Mutations in an antibody Fv modelled against Immunity protein 8

The binder covers a largely helical surface of Immunity protein 8 from Flavobacteriales, where hydrophobic side chains lie among charged ones and loops form the rim. Nothing here is measured in a laboratory: all structures and effects are computed.

Target sequence, possibly one domain of the protein: MSVEQTDKIDFISITPNQKVQLTISDHLEWDENGDHILILQKKLNAYLDFIESGQIPKNYSSAREKGIIISISIKFFPNEFALNFLKEAEKIISSAGYEFSWEYHP

Starting Fv: VH: EVKLVESGGGLVKPGGSLKLSCAASGFTLSDYVMSWVRQTADKRLEWVASIFITGQKRYSGSVKGRFTISRDIARNILYLQMSSLRSEDTAMYYCARLRLFSSDESHWGQGTLVTVSS VL: DVVVTQTPLSLPVSLGDQASISCRSSEVTEFALLFGGFEWYLQKPGQSPKLLIYKISNRAPGVPDRFSGSGSGTDFTLKISRVEAEDLGVYYCFDSIQVPFKFGGGTKLEIK

The two are predicted to dock like this:
């Protein structure tokens, strides 16, 4: 599963802190036209829709109450526009009561 | 079938307190972000409060510090505890499962009227 | 806080007219991308609000195709291509991208 499959959850796990973590696997290079950012935005919206439509499996219900994390594992280091997008995404996702992070994994 | 039924509204004097309830059926309340929205006599709608599925609570600036949203997961009931009521709080109070980021339909109750008057 | 300005406040029409309702959000992201939480509701007399449009331009289930939403940045529009009697009521836009969530002030669609 990867970021291009914008209607899918790539990975769901329980953290050591007993939170639900929903992870995007982002393997795309950053383009000058912002096509990758549009794909990532669609993917993030699908993750939010999954969370808020009650689709997190019941066996995660206790961990879900401790916290929900949306994270992105990024293969190619973000350019300036992508860094600004990620900052804005953090603000919006945090305002909805979820945690957001991303990590560079080349 | 999703159903939301509010209760607990009434007439109260300024400075008073009131607790609203919303009985939810057809879904598990704790799986969704649940909200209170109010409508004043001039038909303006105002978001009042939400409780997120993690249990985190958010409030509009107009009610922060005076109102508390909560839920009873076992009984599937959403609450709004209102304190230090003002005439500006007079409104029809709706319990709602708003879509926010979801693609599902929104679901609203019928409302319960709160009147704050001397 | 986000301020949402909705115009017009009253929109008198004849049946069959096209109608257009606008909302403007005070928050602008300088980046090309916003999460699409901008919605439109219709409240008919004696009823709770009903969702018409979500994520700027998607029609909710059962909403006729004469309703369309559009917009970007700070400016959002709901259009009704041919107003029918069942379309009368008060329309609200709703900015739910981030807390605090804000409704527009409402537009009453009524017969001339």
């Amino acid at each position: 599963m990867s970021v291009e499959q914008t209607d899918k959850i790539d990975f769901i796990s329980i953290t050591p802190n007993q939170k639900v973590q929903l992870t995007i696997s982002d393997h795309l290079e950053w383009d000058e036209n912002g096509d990758h950012i549009l794909i990532l935005q669609k993917k993030l919206n699908a993750y939010l829709d999954f969370i808020e439509s009650g689709q997190i499996p019941k066996n995660y219900s206790s961990a879900r109450e401790k916290g929900i994390i949306i994270s992105i594992s990024i293969k190619f280091f973000p350019n300036e526009f992508a860094l600004n997008f990620l900052k804005e995404a953090e603000k919006i996702i945090s305002s909805a009561g979820y945690e957001f992070s991303w990590e560079y994994h080349p | 079938e999703v159903k939301l039924v509010e209760s607990g509204g009434g007439l109260v004097k300024p400075g008073g307190s009131l607790k609203l309830s919303c009985a939810a059926s057809g879904f598990t309340l704790s799986d969704y972000v649940m909200s209170w929205v109010r409508q004043t006599a001039d038909k303006r709608l105002e978001w009042v409060a939400s409780i997120f599925i993690t249990g985190q609570k958010r409030y509009s600036g107009s009610v922060k510090g005076r109102f508390t949203i909560s839920r009873d997961i076992a009984r599937n009931i959403l609450y709004l505890q209102m304190s230090s009521l003002r005439s500006e709080d007079t409104a029809m109070y709706y319990c709602a499962r708003l879509r926010l980021f979801s693609s599902d339909e929104s679901h609203w109750g019928q409302g319960t009227l709160v009147t704050v008057s001397s | 806080d986000v301020v949402v300005t909705q115009t017009p406040l009253s929109l008198p029409v004849s049946l069959g007219d096209q109608a257009s309702i606008s909302c403007r959000s005070s928050e602008v992201t300088e980046f090309a991308l916003l999460f699409g939480g901008f919605e439109w509701y219709l409240q008919k007399p004696g009823q709770s609000p009903k969702l018409l449009i979500y994520k700027i331009s998607n029609r909710a289930p059962g909403v006729p195709d004469r309703f369309s939403g559009s917009g970007s940045g700070t400016d959002f529009t709901l259009k009704i291509s041919r107003v029918e009697a069942e379309d009368l009521g008060v329309y609200y836009c709703f900015d739910s991208i981030q807390v605090p969530f804000k409704f527009g002030g409402g537009t009453k669609l009524e017969i001339k």

Numbering is sequential along each chain. The prefixes H: and L: mark the binder's heavy and light chains, and target residues have no prefix. Each variant is built on and compared with the template, the best design up to that point.

The first variant combines H:R58->W, H:F101->K and L:G36->S. H:F101, in CDR-H3, packs against L48, E52, I92 and A96, while H:R58 in CDR-H2 grazes S94, S95 and G97, and L:G36 has no stable contact. For predicted binding, the combination is strongly detrimental. No reliable pose emerges. Placing a charged lysine in a mostly hydrophobic patch is a plausible cause, although the other mutations may contribute.

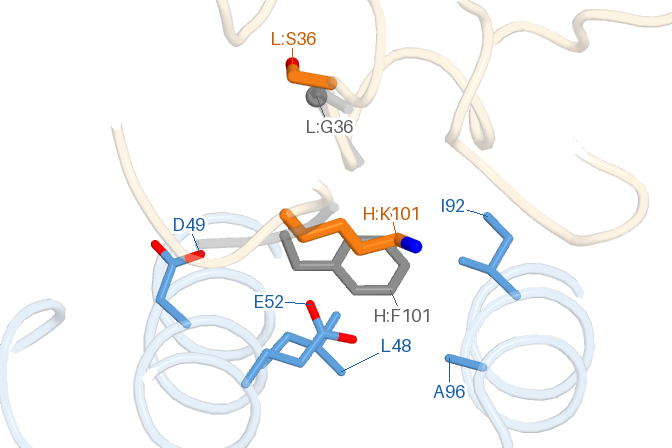
H:F101->K and L:G36->S with target L48, D49, E52, I92 and A96, showing old side chains in gray, new ones in orange and target residues in blue. Only one of the repeated predictions is pictured each time, with dashes for its possible hydrogen bonds; a bond that most other predictions lack is treated as absent in the text.

The next variant carries H:F52->H, H:L100->V and L:L33->Q. H:F52 rests on A96, H:L100 brushes E52, and L:L33 makes no lasting contact. The predictions suggest that these mutations leave complex formation essentially unaffected, so the template stays. The histidine keeps the A96 contact and hydrogen-bonds to its backbone, while the valine packs against E52 and bonds to it through the main chain. These sites appear tolerant, though opposing effects could cancel.

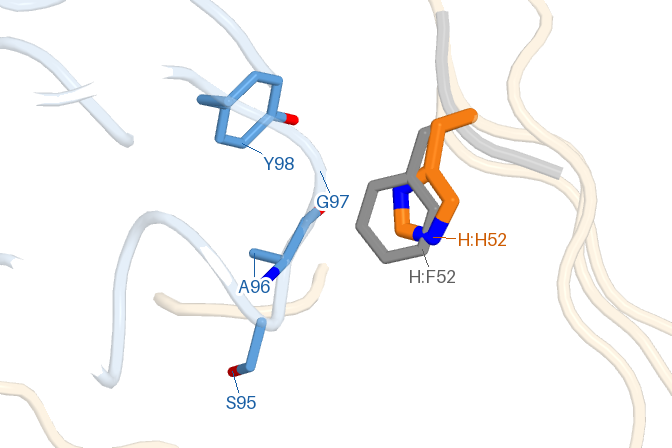
H:F52->H beside target S95, A96, G97 and Y98.

H:L100->Q alone alters the CDR-H3 leucine that brushes E52. The modelled grip on the target is kept about as it was, and the mutation is not adopted. Glutamine only skims E52 and A96, which suggests that this position is too peripheral for its polarity to matter much.

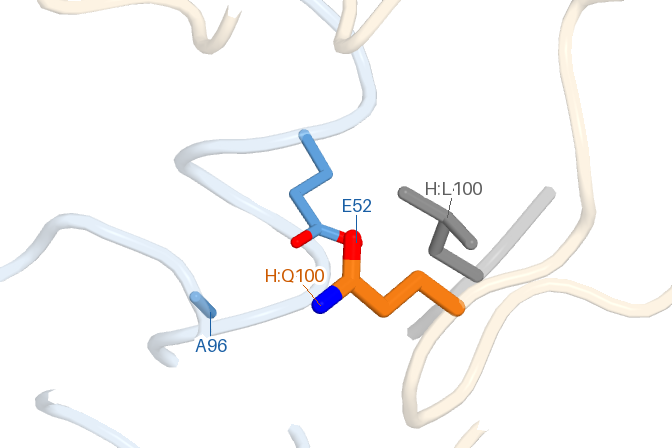
H:L100->Q with target E52 and A96.

H:R58->L is paired with L:F35->N. The arginine lightly touches S94, S95 and G97, and the CDR-L1 phenylalanine lies against L44, F85, A89 and I92. In predicted binding, this variant underperforms the template by a wide margin. The complex cannot be placed with confidence. A small, polar asparagine probably covers that hydrophobic surface poorly, but the arginine's removal may also count.

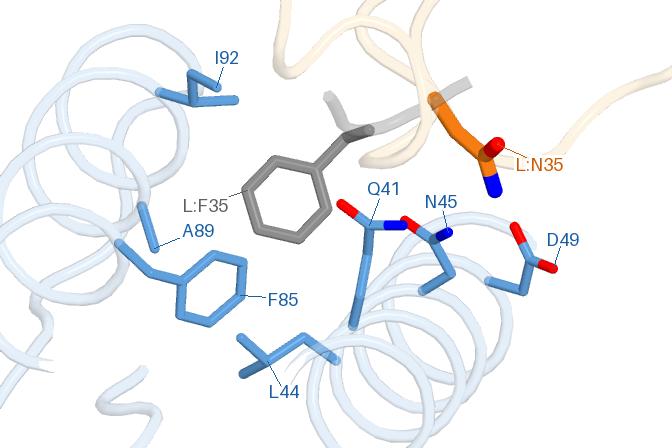
L:F35->N with target Q41, L44, N45, F85, A89 and I92.

H:R99->I replaces a CDR-H3 arginine that has no persistent target contact. As a result, predicted affinity increases greatly, and this variant becomes the template. The isoleucine itself only grazes E52, but H:S30 gains a backbone hydrogen bond to R64, H:Q56 bonds to the G97 backbone, and H:S102 packs against S53. The effect is presumably indirect, with a compact, branched side chain settling the heavy-chain loops better than a long, charged one.

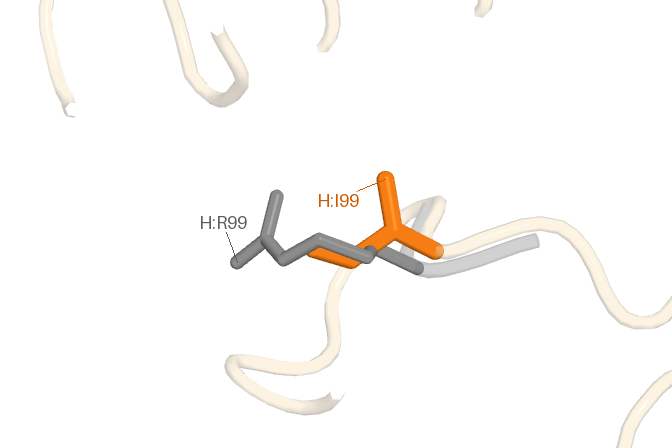
H:R99->I, with no target residue near enough to be drawn.

Another variant joins H:L29->I and L:I97->L with the reversion H:I99->R. H:L29 makes no stable contact, while H:I99 skims E52 and L:I97, in CDR-L3, skims I92. Against the template, computed binding is much weaker. L:L97 packs against I92, but the H:S30 bond to R64, the H:V33 contact with E52 and the H:S103 bond to D49 disappear. Given the preceding result, the restored arginine is the leading suspect.

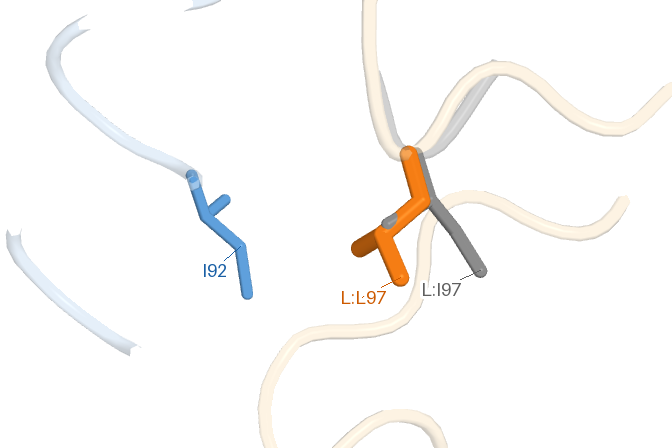
L:I97->L next to target I92.

H:I99->R and L:I97->L are next combined with L:F35->W. Both isoleucines have marginal contacts, whereas L:F35 covers L44, L48, F85, A89 and I92. For predicted binding, this set is detrimental. The tryptophan retains most of that packing and hydrogen-bonds to E88, and L:L97 again meets I92. However, H:V33, H:I53 and H:S102 lose contacts with E52, R64 and S53, respectively, consistent with the arginine unsettling the heavy chain.

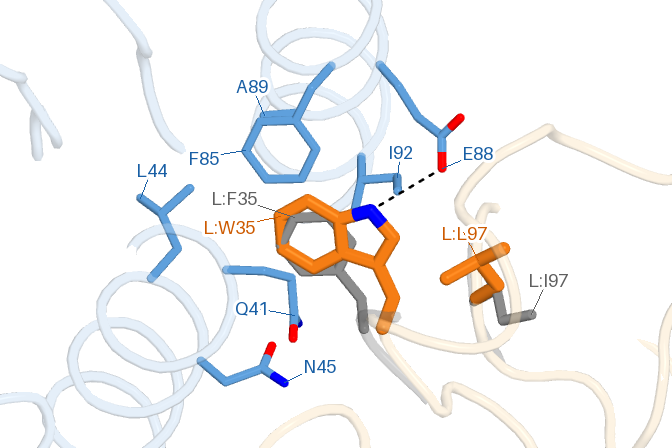
L:F35->W and L:I97->L with target L44, F85, E88, A89 and I92.

H:R58->S now accompanies H:I99->R and L:F35->W, changing the arginine near S94, S95 and G97, the isoleucine near E52 and the phenylalanine on the hydrophobic patch. Together they are predicted to strongly disfavor complex formation. The serine makes no lasting contact, the tryptophan touches I93 in place of F85, and the H:S30 and H:Q56 hydrogen bonds are lost. Shortening H:R58 may add to the cost of the reversion.

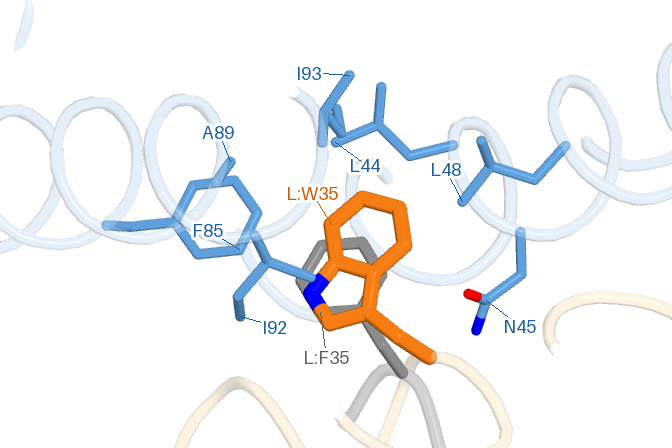
L:F35->W with target L44, L48, F85, A89, I92 and I93.

The binder is then altered by H:D31->N, again with H:I99->R and L:F35->W. H:D31, in CDR-H1, forms a salt bridge with R64, and the other two sites start from the same contacts as before. The modelled grip is greatly loosened, with no dependable pose. Asparagine resembles aspartate in shape but lacks its charge, so a lost salt bridge plausibly compounds the reversion.

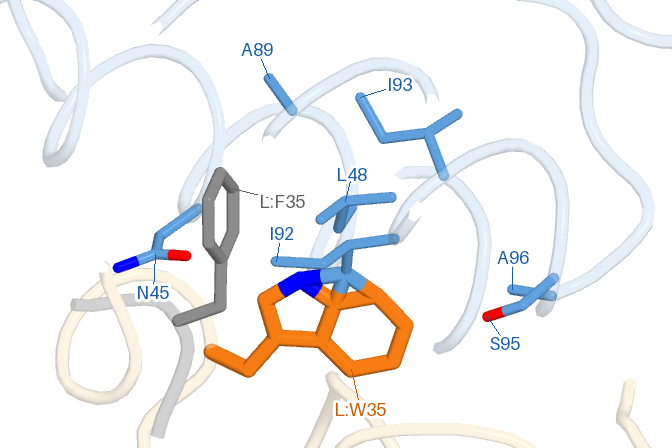
L:F35->W with target N45, L48, A89, I92, I93 and A96.

L:T29->S, L:F35->W and L:I97->L together change only the light chain. L:T29 packs against and hydrogen-bonds to E88, L:F35 covers the patch around L44 and F85, and L:I97 grazes I92. This variant outperforms the template in predicted binding and replaces it. Serine preserves the E88 bond, and leucine packs against I92, with neighboring L:Q98 now meeting K91. Tryptophan keeps the phenylalanine's contacts, reaches Q41 and bonds to E88, as suits a larger ring bearing an NH donor. No mutation is isolated, but the result supports the idea that H:I99->R masked useful light-chain changes earlier.

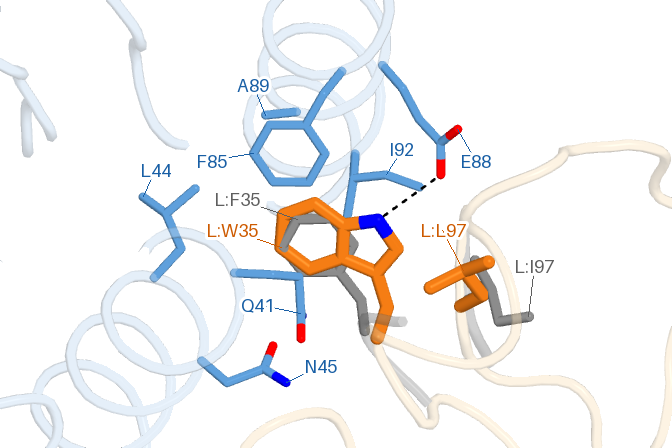
L:F35->W and L:I97->L with target Q41, L44, F85, E88, A89 and I92.

H:S103->K is combined with L:L34->P. H:S103 hydrogen-bonds to D49 through both side chain and backbone, while L:L34 packs against L38 and Q41 and makes backbone bonds to Q41 and N45. With these mutations, predicted affinity decreases sharply. Both new residues keep only faint contact, and L:W35 loses L48. Lysine forms no salt bridge with D49 despite its charge, and proline, being rigid and lacking an amide hydrogen, may distort CDR-L1.

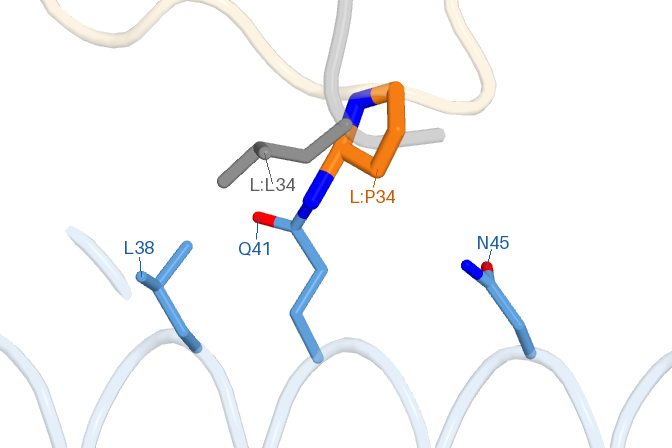
L:L34->P with target L38, Q41 and N45.

Tyrosines enter through H:T28->Y, L:F31->Y and L:W35->Y. H:T28 brushes K58, L:F31 lies against F81, N84, F85 and E88, and L:W35 spans the hydrophobic patch and bonds to E88. Relative to the template, modelled binding is far weaker. H:Y28 packs against K58, but L:Y31 retains only F85 and L:Y35 packs only against N45. L:S29 also loses its E88 bond. The hydroxyl groups may be hard to bury here, displacing CDR-L1.

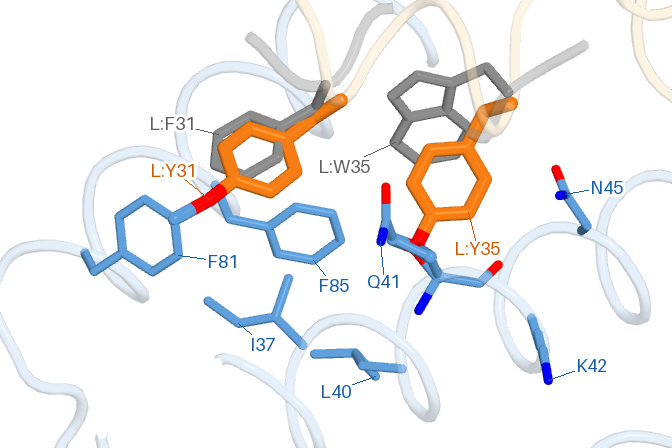
L:W35->Y and L:F31->Y with target I37, Q41, N45, F81 and F85.

H:D31->R, H:T54->I and H:Q56->L change residues facing the target's rim. H:D31 pairs with R64, H:T54 rests on G67, I68 and Y98, and H:Q56 bonds to the G97 backbone. For computed binding, the trio is severely detrimental. No trustworthy pose is obtained. The new arginine would be expected to repel R64, and neither aliphatic side chain can hydrogen-bond, so several causes are possible.

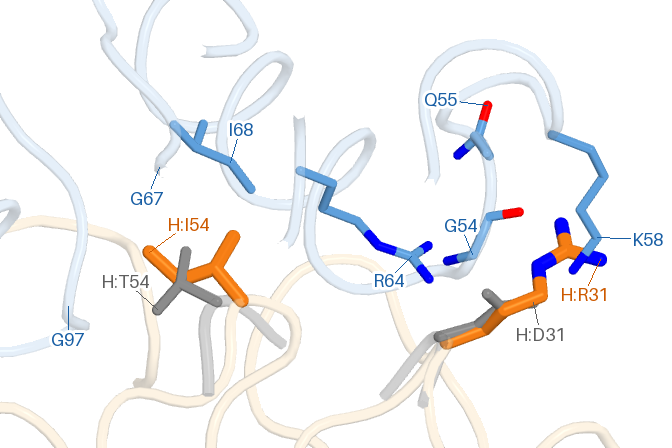
H:T54->I and H:D31->R overlaid on the template's pose, with target K58, R64, G67, I68 and G97.

H:F52->M and H:S102->L replace the ring on A96 and a CDR-H3 serine packed against E52 and S53. The pair is predicted to disfavor complex formation heavily. Methionine still contacts A96, but leucine leaves the serine's partners and merely grazes D49, while H:S103 loses its bond to D49. This suggests that the bulkier leucine fits poorly against this polar surface, although methionine is not tested separately.

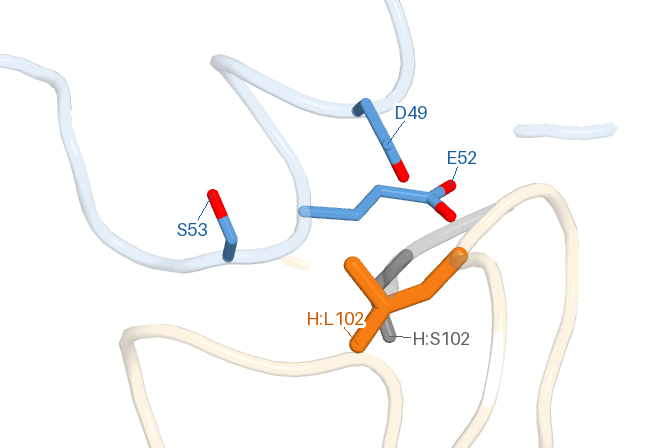
H:S102->L with target D49, E52 and S53.

L:V99->I adds one carbon to a CDR-L3 residue whose backbone hydrogen-bonds to S95. The computed grip is thereby loosened substantially, and no credible pose remains. There may be too little room for a larger side chain, but the known contacts do not explain so large an effect.

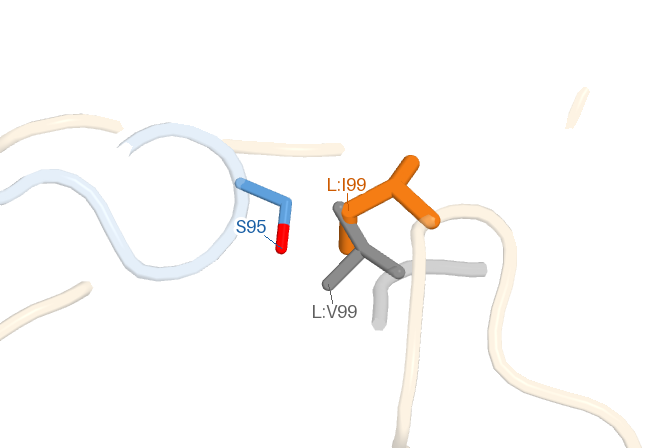
L:V99->I beside target S95.

H:D104->S changes a CDR-H3 aspartate that only skims S53. This variant's predicted binding falls far below the template's. Serine has no stable target contact, H:S102 loses S53, and L:Q98 loses K91 and S95. Since the aspartate offers little direct contact, it probably acts by supporting the shape of the loops.

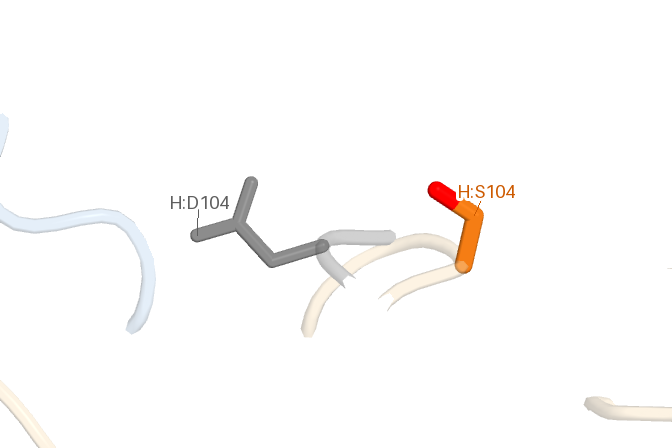
H:D104->S with the old binder overlaid on the new pose and no target residue near enough to be drawn.

H:T54->S is paired with L:Q98->L. The threonine lies against G67, I68 and Y98, and the glutamine against K91, I92 and S95. As a result of the two mutations, predicted affinity increases, and both are kept. Serine preserves the packing and bonds to the G97 backbone, while H:Q56 gives up its own bond there. Leucine retains K91 and I92. H:F52 also reaches Y98, and H:D31 and H:R58 bond to the backbones of G54 and S95, respectively. Dropping a methyl group may let CDR-H2 sit closer, and leucine may better suit I92, but their contributions cannot be separated.

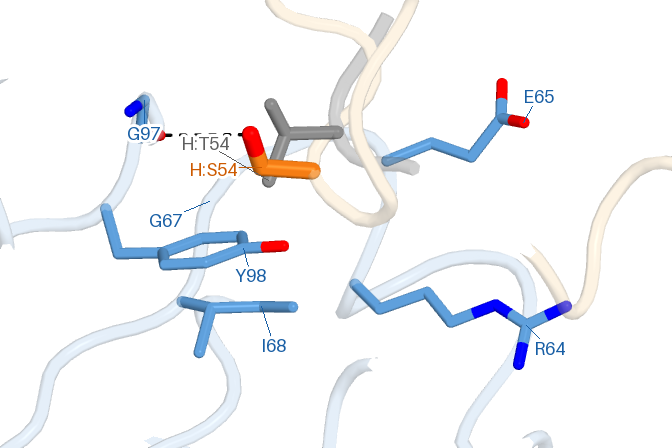
H:T54->S with target R64, E65, G67, I68, G97 and Y98.

This variant is the best overall and is predicted to bind far better than the starting Fv, with a confidently modelled interface. It carries H:T54->S, H:R99->I, L:T29->S, L:F35->W, L:I97->L and L:Q98->L.

Final Fv: VH: EVKLVESGGGLVKPGGSLKLSCAASGFTLSDYVMSWVRQTADKRLEWVASIFISGQKRYSGSVKGRFTISRDIARNILYLQMSSLRSEDTAMYYCARLILFSSDESHWGQGTLVTVSS VL: DVVVTQTPLSLPVSLGDQASISCRSSEVSEFALLWGGFEWYLQKPGQSPKLLIYKISNRAPGVPDRFSGSGSGTDFTLKISRVEAEDLGVYYCFDSLLVPFKFGGGTKLEIK

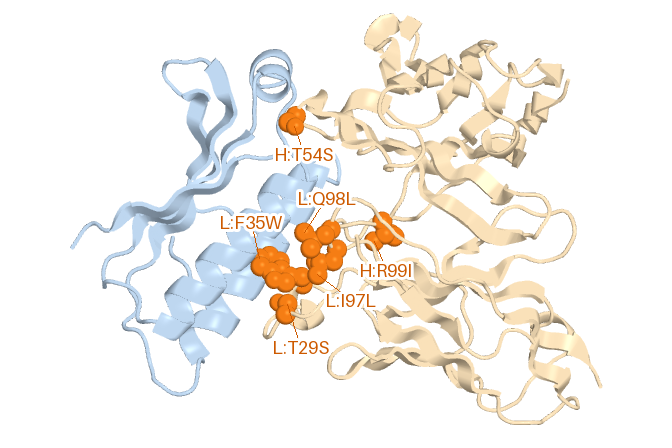
The whole final complex, with the target in pale blue, the binder in pale orange and side chains that differ from the start as orange spheres.

On this target, the predictions favor hydrophobic coverage of the helical face, with L:W35 over L44, L48, F85, A89 and I92, and H:F101 against L48, E52 and I92. L:F31 and L:L34 extend that coverage toward F81 and L38, and L:L97 and L:L98 flank I92. At the edges, they favor acidic H:D31 opposite K58 and R64, H:R58 reaching the S94 and S95 backbone, and small polar residues: H:S54 at G97, H:S102 at E52 and S53, H:S103 at D49, and L:S29 at E88. Most of these preferences are inferred from combined mutations.

The clearest evidence comes from single mutations, where the predictions favor H:I99 over arginine, H:D104 over serine and L:V99 over isoleucine, although none is a major packing residue in the final complex. They also argue, less directly, against charge or small polar groups on the hydrophobic patch, tyrosine or proline at the CDR-L1 contacts, loss of the negative charge facing R64, and long side chains in place of the CDR-H3 serines.